The starting design is a nanobody that sits across a helix and nearby loops of its target, a two-component response regulator from Enterobacteriaceae. None of these binders has been made or assayed; structures and binding effects alike are predictions.

Target: MKKFSSPSPVIRIGHFELNEPAAQISWFDTPLTLTRYEFLLLKTLLKSPGRVWSRQQLMDSVWEDAQDTYDRTIDTHIKTLRAKLRAINPDLSPINTHRGMGYSLRGL

Starting binder: QVQLQESGGGLVQPGGSLRLSCAASGDTFSIEAIGWYRQSPGKQRELVATIVNGSPQIHVYSVKGRFTISRENAKNAWYLQMNSLKPEDTGVYYCHAVLEYRGNSWGQGTQVTVSS

This is the structural model for those sequences.
Amino acid sequence: MKKFSSPSPVIRIGHFELNEPAAQISWFDTPLTLTRYEFLLLKTLLKSPGRVWSRQQLMDSVWEDAQDTYDRTIDTHIKTLRAKLRAINPDLSPINTHRGMGYSLRGL
Amino acid sequence: QVQLQESGGGLVQPGGSLRLSCAASGDTFSIEAIGWYRQSPGKQRELVATIVNGSPQIHVYSVKGRFTISRENAKNAWYLQMNSLKPEDTGVYYCHAVLEYRGNSWGQGTQVTVSS
Repeated sequence: MKKFSSPSPVIRIGHFELNEPAAQISWFDTPLTLTRYEFLLLKTLLKSPGRVWSRQQLMDSVWEDAQDTYDRTIDTHIKTLRAKLRAINPDLSPINTHRGMGYSLRGL
Repeated sequence: QVQLQESGGGLVQPGGSLRLSCAASGDTFSIEAIGWYRQSPGKQRELVATIVNGSPQIHVYSVKGRFTISRENAKNAWYLQMNSLKPEDTGVYYCHAVLEYRGNSWGQGTQVTVSS
């Protein structure tokens, strides 16, 4: 007997689950409490795993999807995202810094 | 280096309250987040609550509305207020700090026992 599966908008990338219509990201089955900018930034990284994004590319991507305001630095948002991820799983740091180039999401 | 010391655990009757404290010393400016974990006998440690950049979150559904995580701003201390305690809340509670440069620090734990 085959189990019943319904189409799912959830995309799984390693231990992440991205539910884009619900604007939700889970890490190790734990929903993350994210600001709008944090969600957009993490979504951008998740949808192209392993890709190195420059700060300007991330700003352009996040700005294009958001209308109100963009905060001062991508670096500040990355720092907060790392802390939220590590608060849930202290052993993993999936967001990588590439000095002089930008950020990627790896370790999936 | 960051050291964490938990306090405030103990024996309490069902329906009672406890306030756990986590005091940090050392390089406390390196602390990026604080979490509370708990471990009941025979079970895996589970994440209960976190506070990151002033943003608290409760991670265990059965304690929502009963537990609150907070920070004392003028001090390097964080609290877990536990109200309406139930026997299933029994366990060792650990404070955890996320530190800069992929560091972690853990307290020794404080016992919470909810029993008549």

Numbering is sequential along each chain, with no antibody scheme applied. The binder's Thr50, Val52 and Val98 cover the target helix around Ala83 and Ala87. In CDR2, Gln57 hydrogen-bonds to target Pro31 and Thr33. In CDR3, Glu100 pairs with target Lys79, while Asn104 and the backbone hold target Arg86.

The first step swaps histidine 96 to isoleucine and asparagine 104 to valine, both in CDR3, and is strongly disfavored by the calculation. His96 rests on target Pro90, and Asn104 hydrogen-bonds to that proline's backbone and to target Arg86. Aliphatic side chains cannot supply such bonds, which may be why no reliable complex emerges.

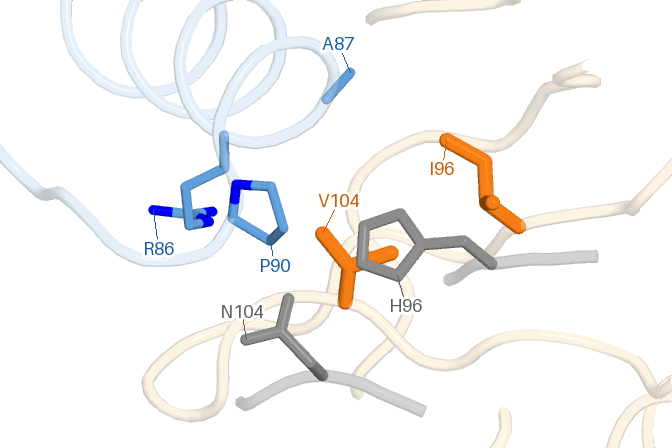
Asparagine 104 to valine and histidine 96 to isoleucine, with old side chains gray, new ones orange, and target Arg86, Ala87 and Pro90 blue. Dashes in these pictures mark polar contacts in a single prediction; some don't hold up in repeat predictions, and the text doesn't count them.

Glutamate 32 to leucine in CDR1, with arginine 102 to aspartate and glycine 103 to lysine in CDR3, raises predicted affinity and gives a new reference, the best design so far. Leu32 keeps the contact with target Lys79 and adds target Ala83. Backbone bonds to target Arg86 are lost, but Asp102 forms a salt bridge with it. Exchanging a like charge for an opposite one plausibly helps, though no swap is isolated.

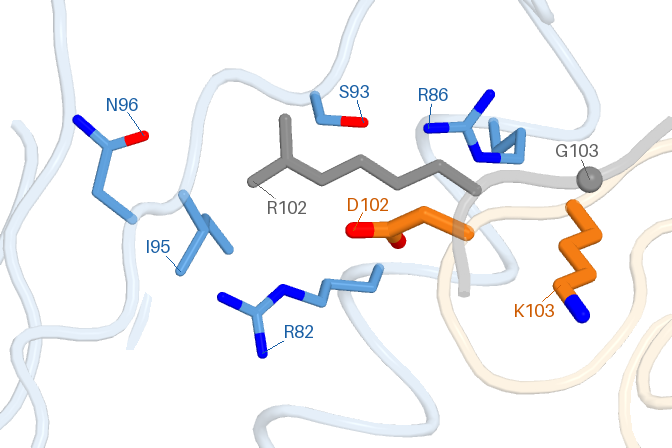
Arginine 102 to aspartate and glycine 103 to lysine, near target Arg82, Arg86 and Ser93.

In CDR2, serine 55 to histidine with glutamine 57 to isoleucine is inferior by the score. His55 gains contact with target Thr33, but Ile57 only grazes it, giving up glutamine's hydrogen bonds to that residue and the target's Pro31 backbone. The new packing apparently does not repay the loss.

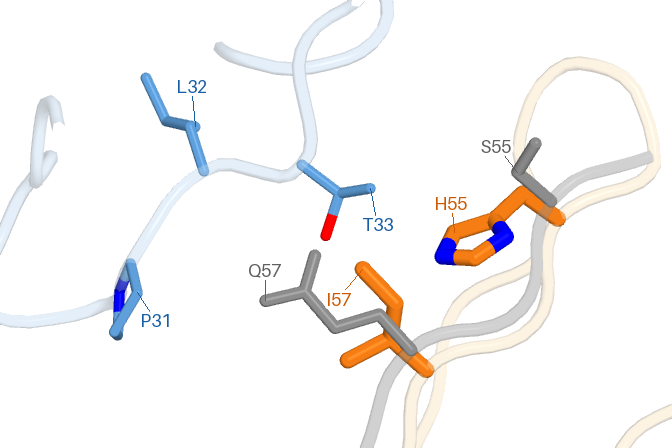
Glutamine 57 to isoleucine and serine 55 to histidine, beside target Pro31, Leu32 and Thr33.

Serine 55 to histidine, now with histidine 59 to tyrosine, is favored by the calculation, and both carry forward. Neither new side chain touches the target steadily. Instead, binder Ile58 takes over His59's packing against target Thr30 and Ile88, and Gln57 bonds to target Thr33 through its own backbone. The benefit may lie in a reseating of CDR2.

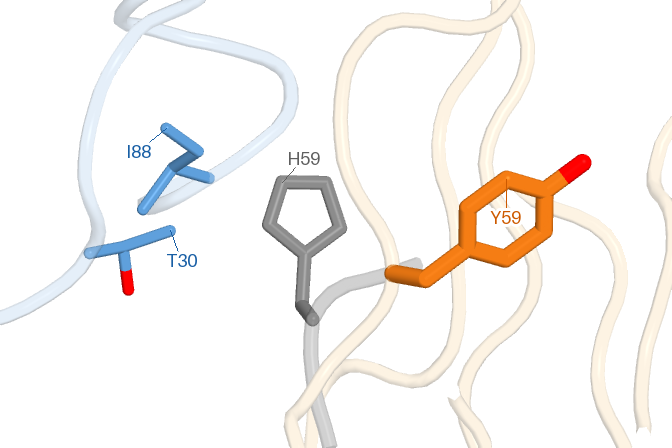
Histidine 59 to tyrosine, with target Thr30 and Ile88.

With alanine 33 to lysine in CDR1 and asparagine 104 to isoleucine, predicted affinity falls sharply, and the binder cannot be placed with confidence. Its Ala33 lies just against target Ala83 and Ala87, where lysine probably lacks room. Isoleucine also removes the amide that bonds to the target's Pro90 backbone.

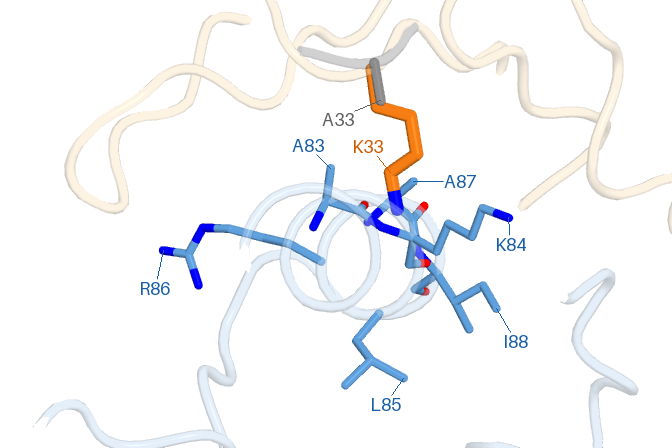
Alanine 33 to lysine, overlaid on the earlier pose beside target Ala83 through Ile88.

Swapping isoleucine 58 to methionine and asparagine 104 to methionine is far inferior by the score. Met58 keeps target Thr30 but loses target Ile88, as does framework Tyr37. Met104 lies against target Pro90 without the former hydrogen bond. A salt bridge regained between Asp102 and target Arg86 seems insufficient compensation.

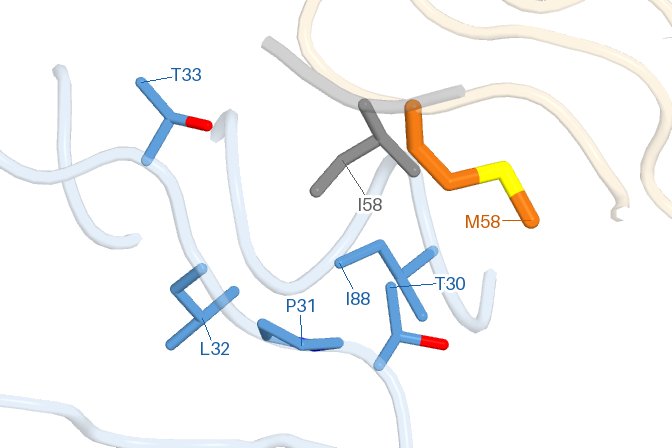
Isoleucine 58 to methionine, near target Thr30, Thr33 and Ile88.

The next step combines asparagine 53 to threonine, aspartate 102 to isoleucine and asparagine 104 to glycine, and the calculation heavily disfavors it. No dependable pose results. Asn53 in CDR2 only brushes target Thr80, so the likelier cost is in CDR3, whose replaced residues bond to target Arg86, Pro90 and Ser93.

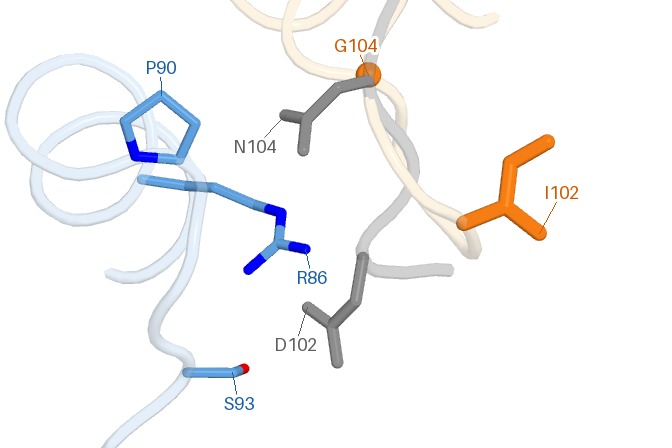
Aspartate 102 to isoleucine and asparagine 104 to glycine, overlaid on the earlier pose with target Arg86, Pro90 and Ser93.

Glutamine 57 to tyrosine with aspartate 102 to valine lowers predicted affinity greatly. Tyr57 still engages target Thr33 and Lys84, but Val102 hardly reaches target Arg86 and Ser93, both hydrogen-bond partners of Asp102. Binder Val98 also loses target Ala83 and Ala87, suggesting that the disturbance spreads to the central packing.

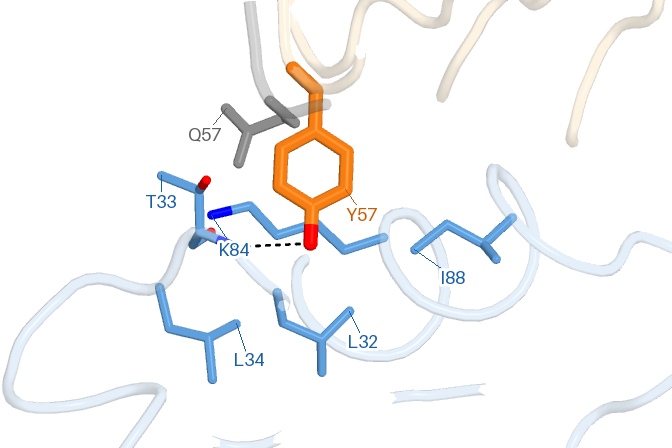
Glutamine 57 to tyrosine, among target Thr33, Lys84 and Ile88.

Tyrosine 101 to glycine and lysine 103 to glutamine, both in CDR3, are together superior by the score and enter the reference. Before and after, position 101 has no stable contact and position 103 only skims target Arg86. The contacts do not explain this gain.

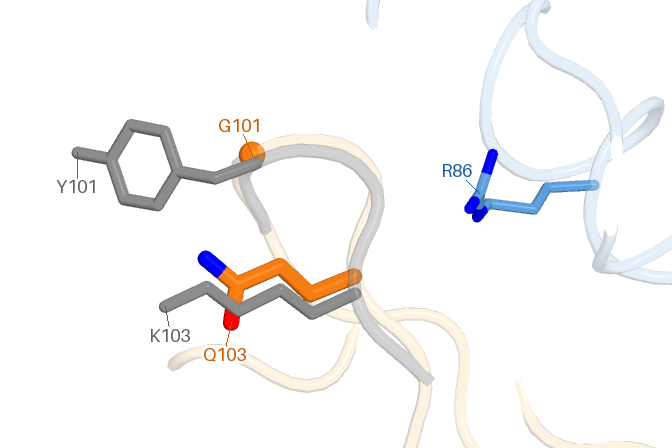
Lysine 103 to glutamine and tyrosine 101 to glycine, with target Arg86.

Glutamine 57 to glutamate with asparagine 104 to glutamine is strongly disfavored by the calculation. Position 57 loses its bonds to target Thr33 and Lys84, and neighboring Ile58 loses its packing. Gln104, one methylene longer than asparagine, keeps target Pro90 but misses target Arg86. Even similar side chains can apparently upset the geometry.

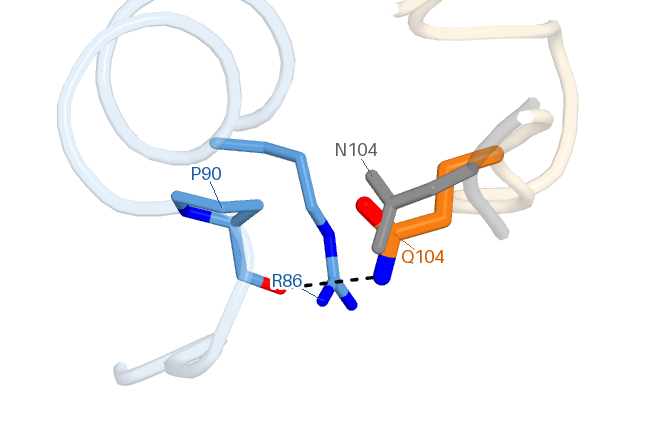
Asparagine 104 to glutamine, beside target Arg86 and Pro90.

On swapping valine 98 to phenylalanine and aspartate 102 to glutamine, predicted affinity falls steeply, leaving no credible pose. Val98 fits against target Ala83, Arg86 and Ala87, where a ring may be too bulky, and glutamine removes a negative charge beside that arginine.

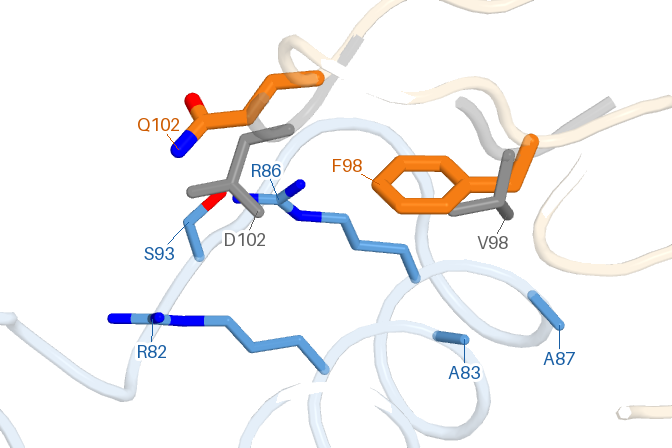
Valine 98 to phenylalanine and aspartate 102 to glutamine, near target Ala83, Arg86, Ala87 and Ser93.

Aspartate 102 to alanine with asparagine 104 to aspartate is far inferior by the score, and the binder's placement is again uncertain. The acid moves two positions along CDR3, but its side chain cannot donate Asn104's hydrogen bond to the target's Pro90 carbonyl. Net charge alone seems not to suffice.

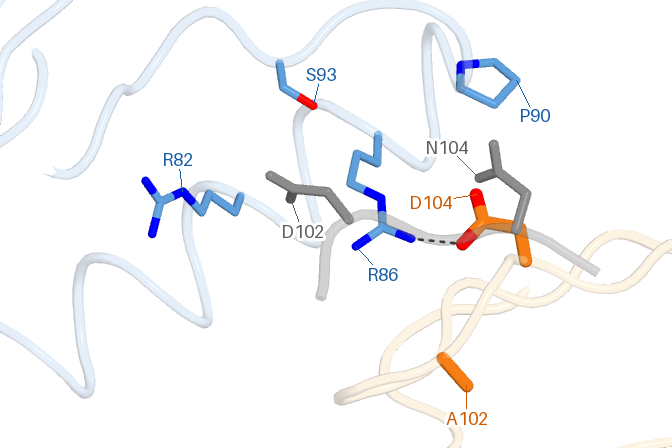
Asparagine 104 to aspartate and aspartate 102 to alanine, with target Arg82, Arg86, Pro90 and Ser93.

Leucine 32 to methionine with aspartate 102 to asparagine brings a large fall in predicted affinity. Both new residues keep their predecessors' partners, so local contacts explain little. The lost charge may matter, as may hydrogen bonds lost elsewhere, from Gln57 to target Lys84 and from Asn104 to target Arg86.

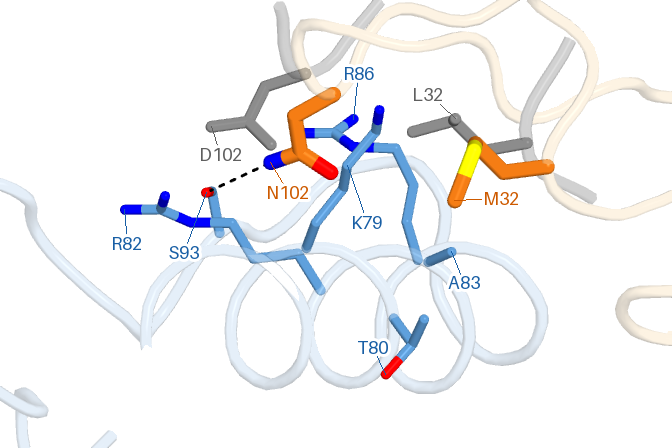
Aspartate 102 to asparagine and leucine 32 to methionine, near target Lys79, Ala83, Arg86 and Ser93.

Glutamine 57 to isoleucine, this time with glutamate 100 to glycine, is favored by the calculation and becomes the reference. Gln57's hydrogen bonds and Glu100's salt bridge to target Lys79 vanish, and neither replacement makes a lasting contact. However, Val52 gains packing on target Ala83 and Ala87, and the Gly54 backbone bonds to target Lys84. CDR2 may settle better against the helix; since Ile57 also appears in an earlier, inferior variant, context probably matters.

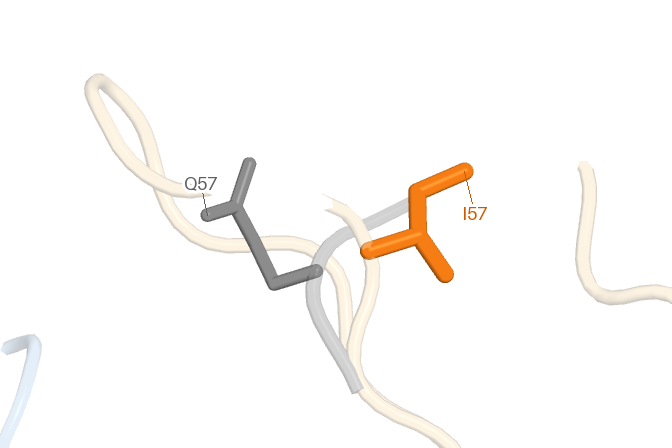
Glutamine 57 to isoleucine, with the old binder overlaid on the new pose and no target residue near enough to draw.

Leucine 32 to glutamate, histidine 55 to serine and glutamine 103 to glycine restore starting residues and are much inferior by the score. Glu32 gains a salt bridge to target Lys79 but leaves target Ala83. Ser55 gives up the hold that His55 now has on target Leu32 and Thr33, while position 103 stays peripheral. The lost packing and hydrogen bonding appear to outweigh the ion pair.

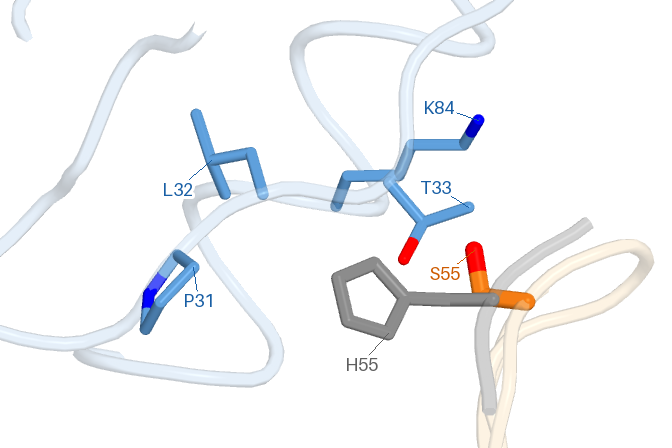
Histidine 55 to serine, beside target Leu32, Thr33 and Lys84.

Valine 52 to glutamine with asparagine 104 to aspartate is heavily disfavored by the calculation and yields no trustworthy complex. A longer, polar side chain probably suits the patch at target Ala83 and Ala87 less than valine does, and position 104 again loses its donor to target Pro90.

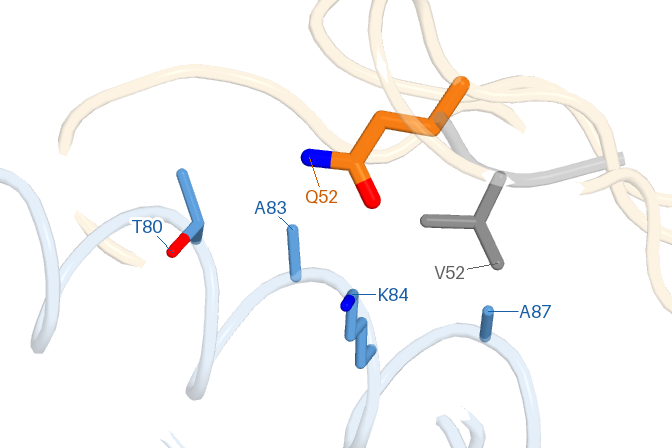
Valine 52 to glutamine, with target Thr80, Ala83, Lys84 and Ala87.

The best design is therefore the last reference, far superior to the start by the score and with a confidently predicted interface. It carries Leu32, His55, Ile57, Tyr59, Gly100, Gly101, Asp102 and Gln103.

Final binder: QVQLQESGGGLVQPGGSLRLSCAASGDTFSILAIGWYRQSPGKQRELVATIVNGHPIIYVYSVKGRFTISRENAKNAWYLQMNSLKPEDTGVYYCHAVLGGDQNSWGQGTQVTVSS

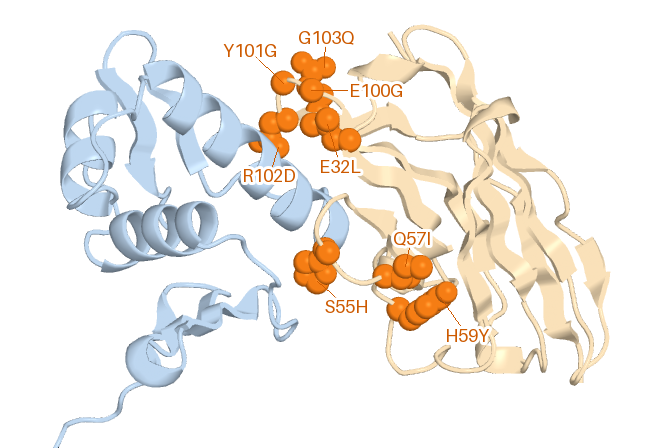
The final complex, with the target pale blue, the binder pale orange, and side chains that differ from the start as orange spheres.

For this target, the predictions favor compact, largely nonpolar side chains over its Ala83 and Ala87, supplied by binder Leu32, Thr50, Val52 and Val98. Beside them they favor a precise polar pair: Asp102, bridging to target Arg82 and Arg86, and Asn104, bonding to target Arg86 and the Pro90 backbone. Binder His55 and Ile58 cover the target's loop from Thr30 to Thr33, while framework Tyr37 bonds to the helix's backbone and framework Arg45 pairs with target Asp91. A salt bridge to target Lys79 appears dispensable. The changes to avoid are replacing Asp102 or Asn104 and putting long or bulky side chains at binder positions 33, 52 and 98, though each of these cautions is inferred from swaps made in combination.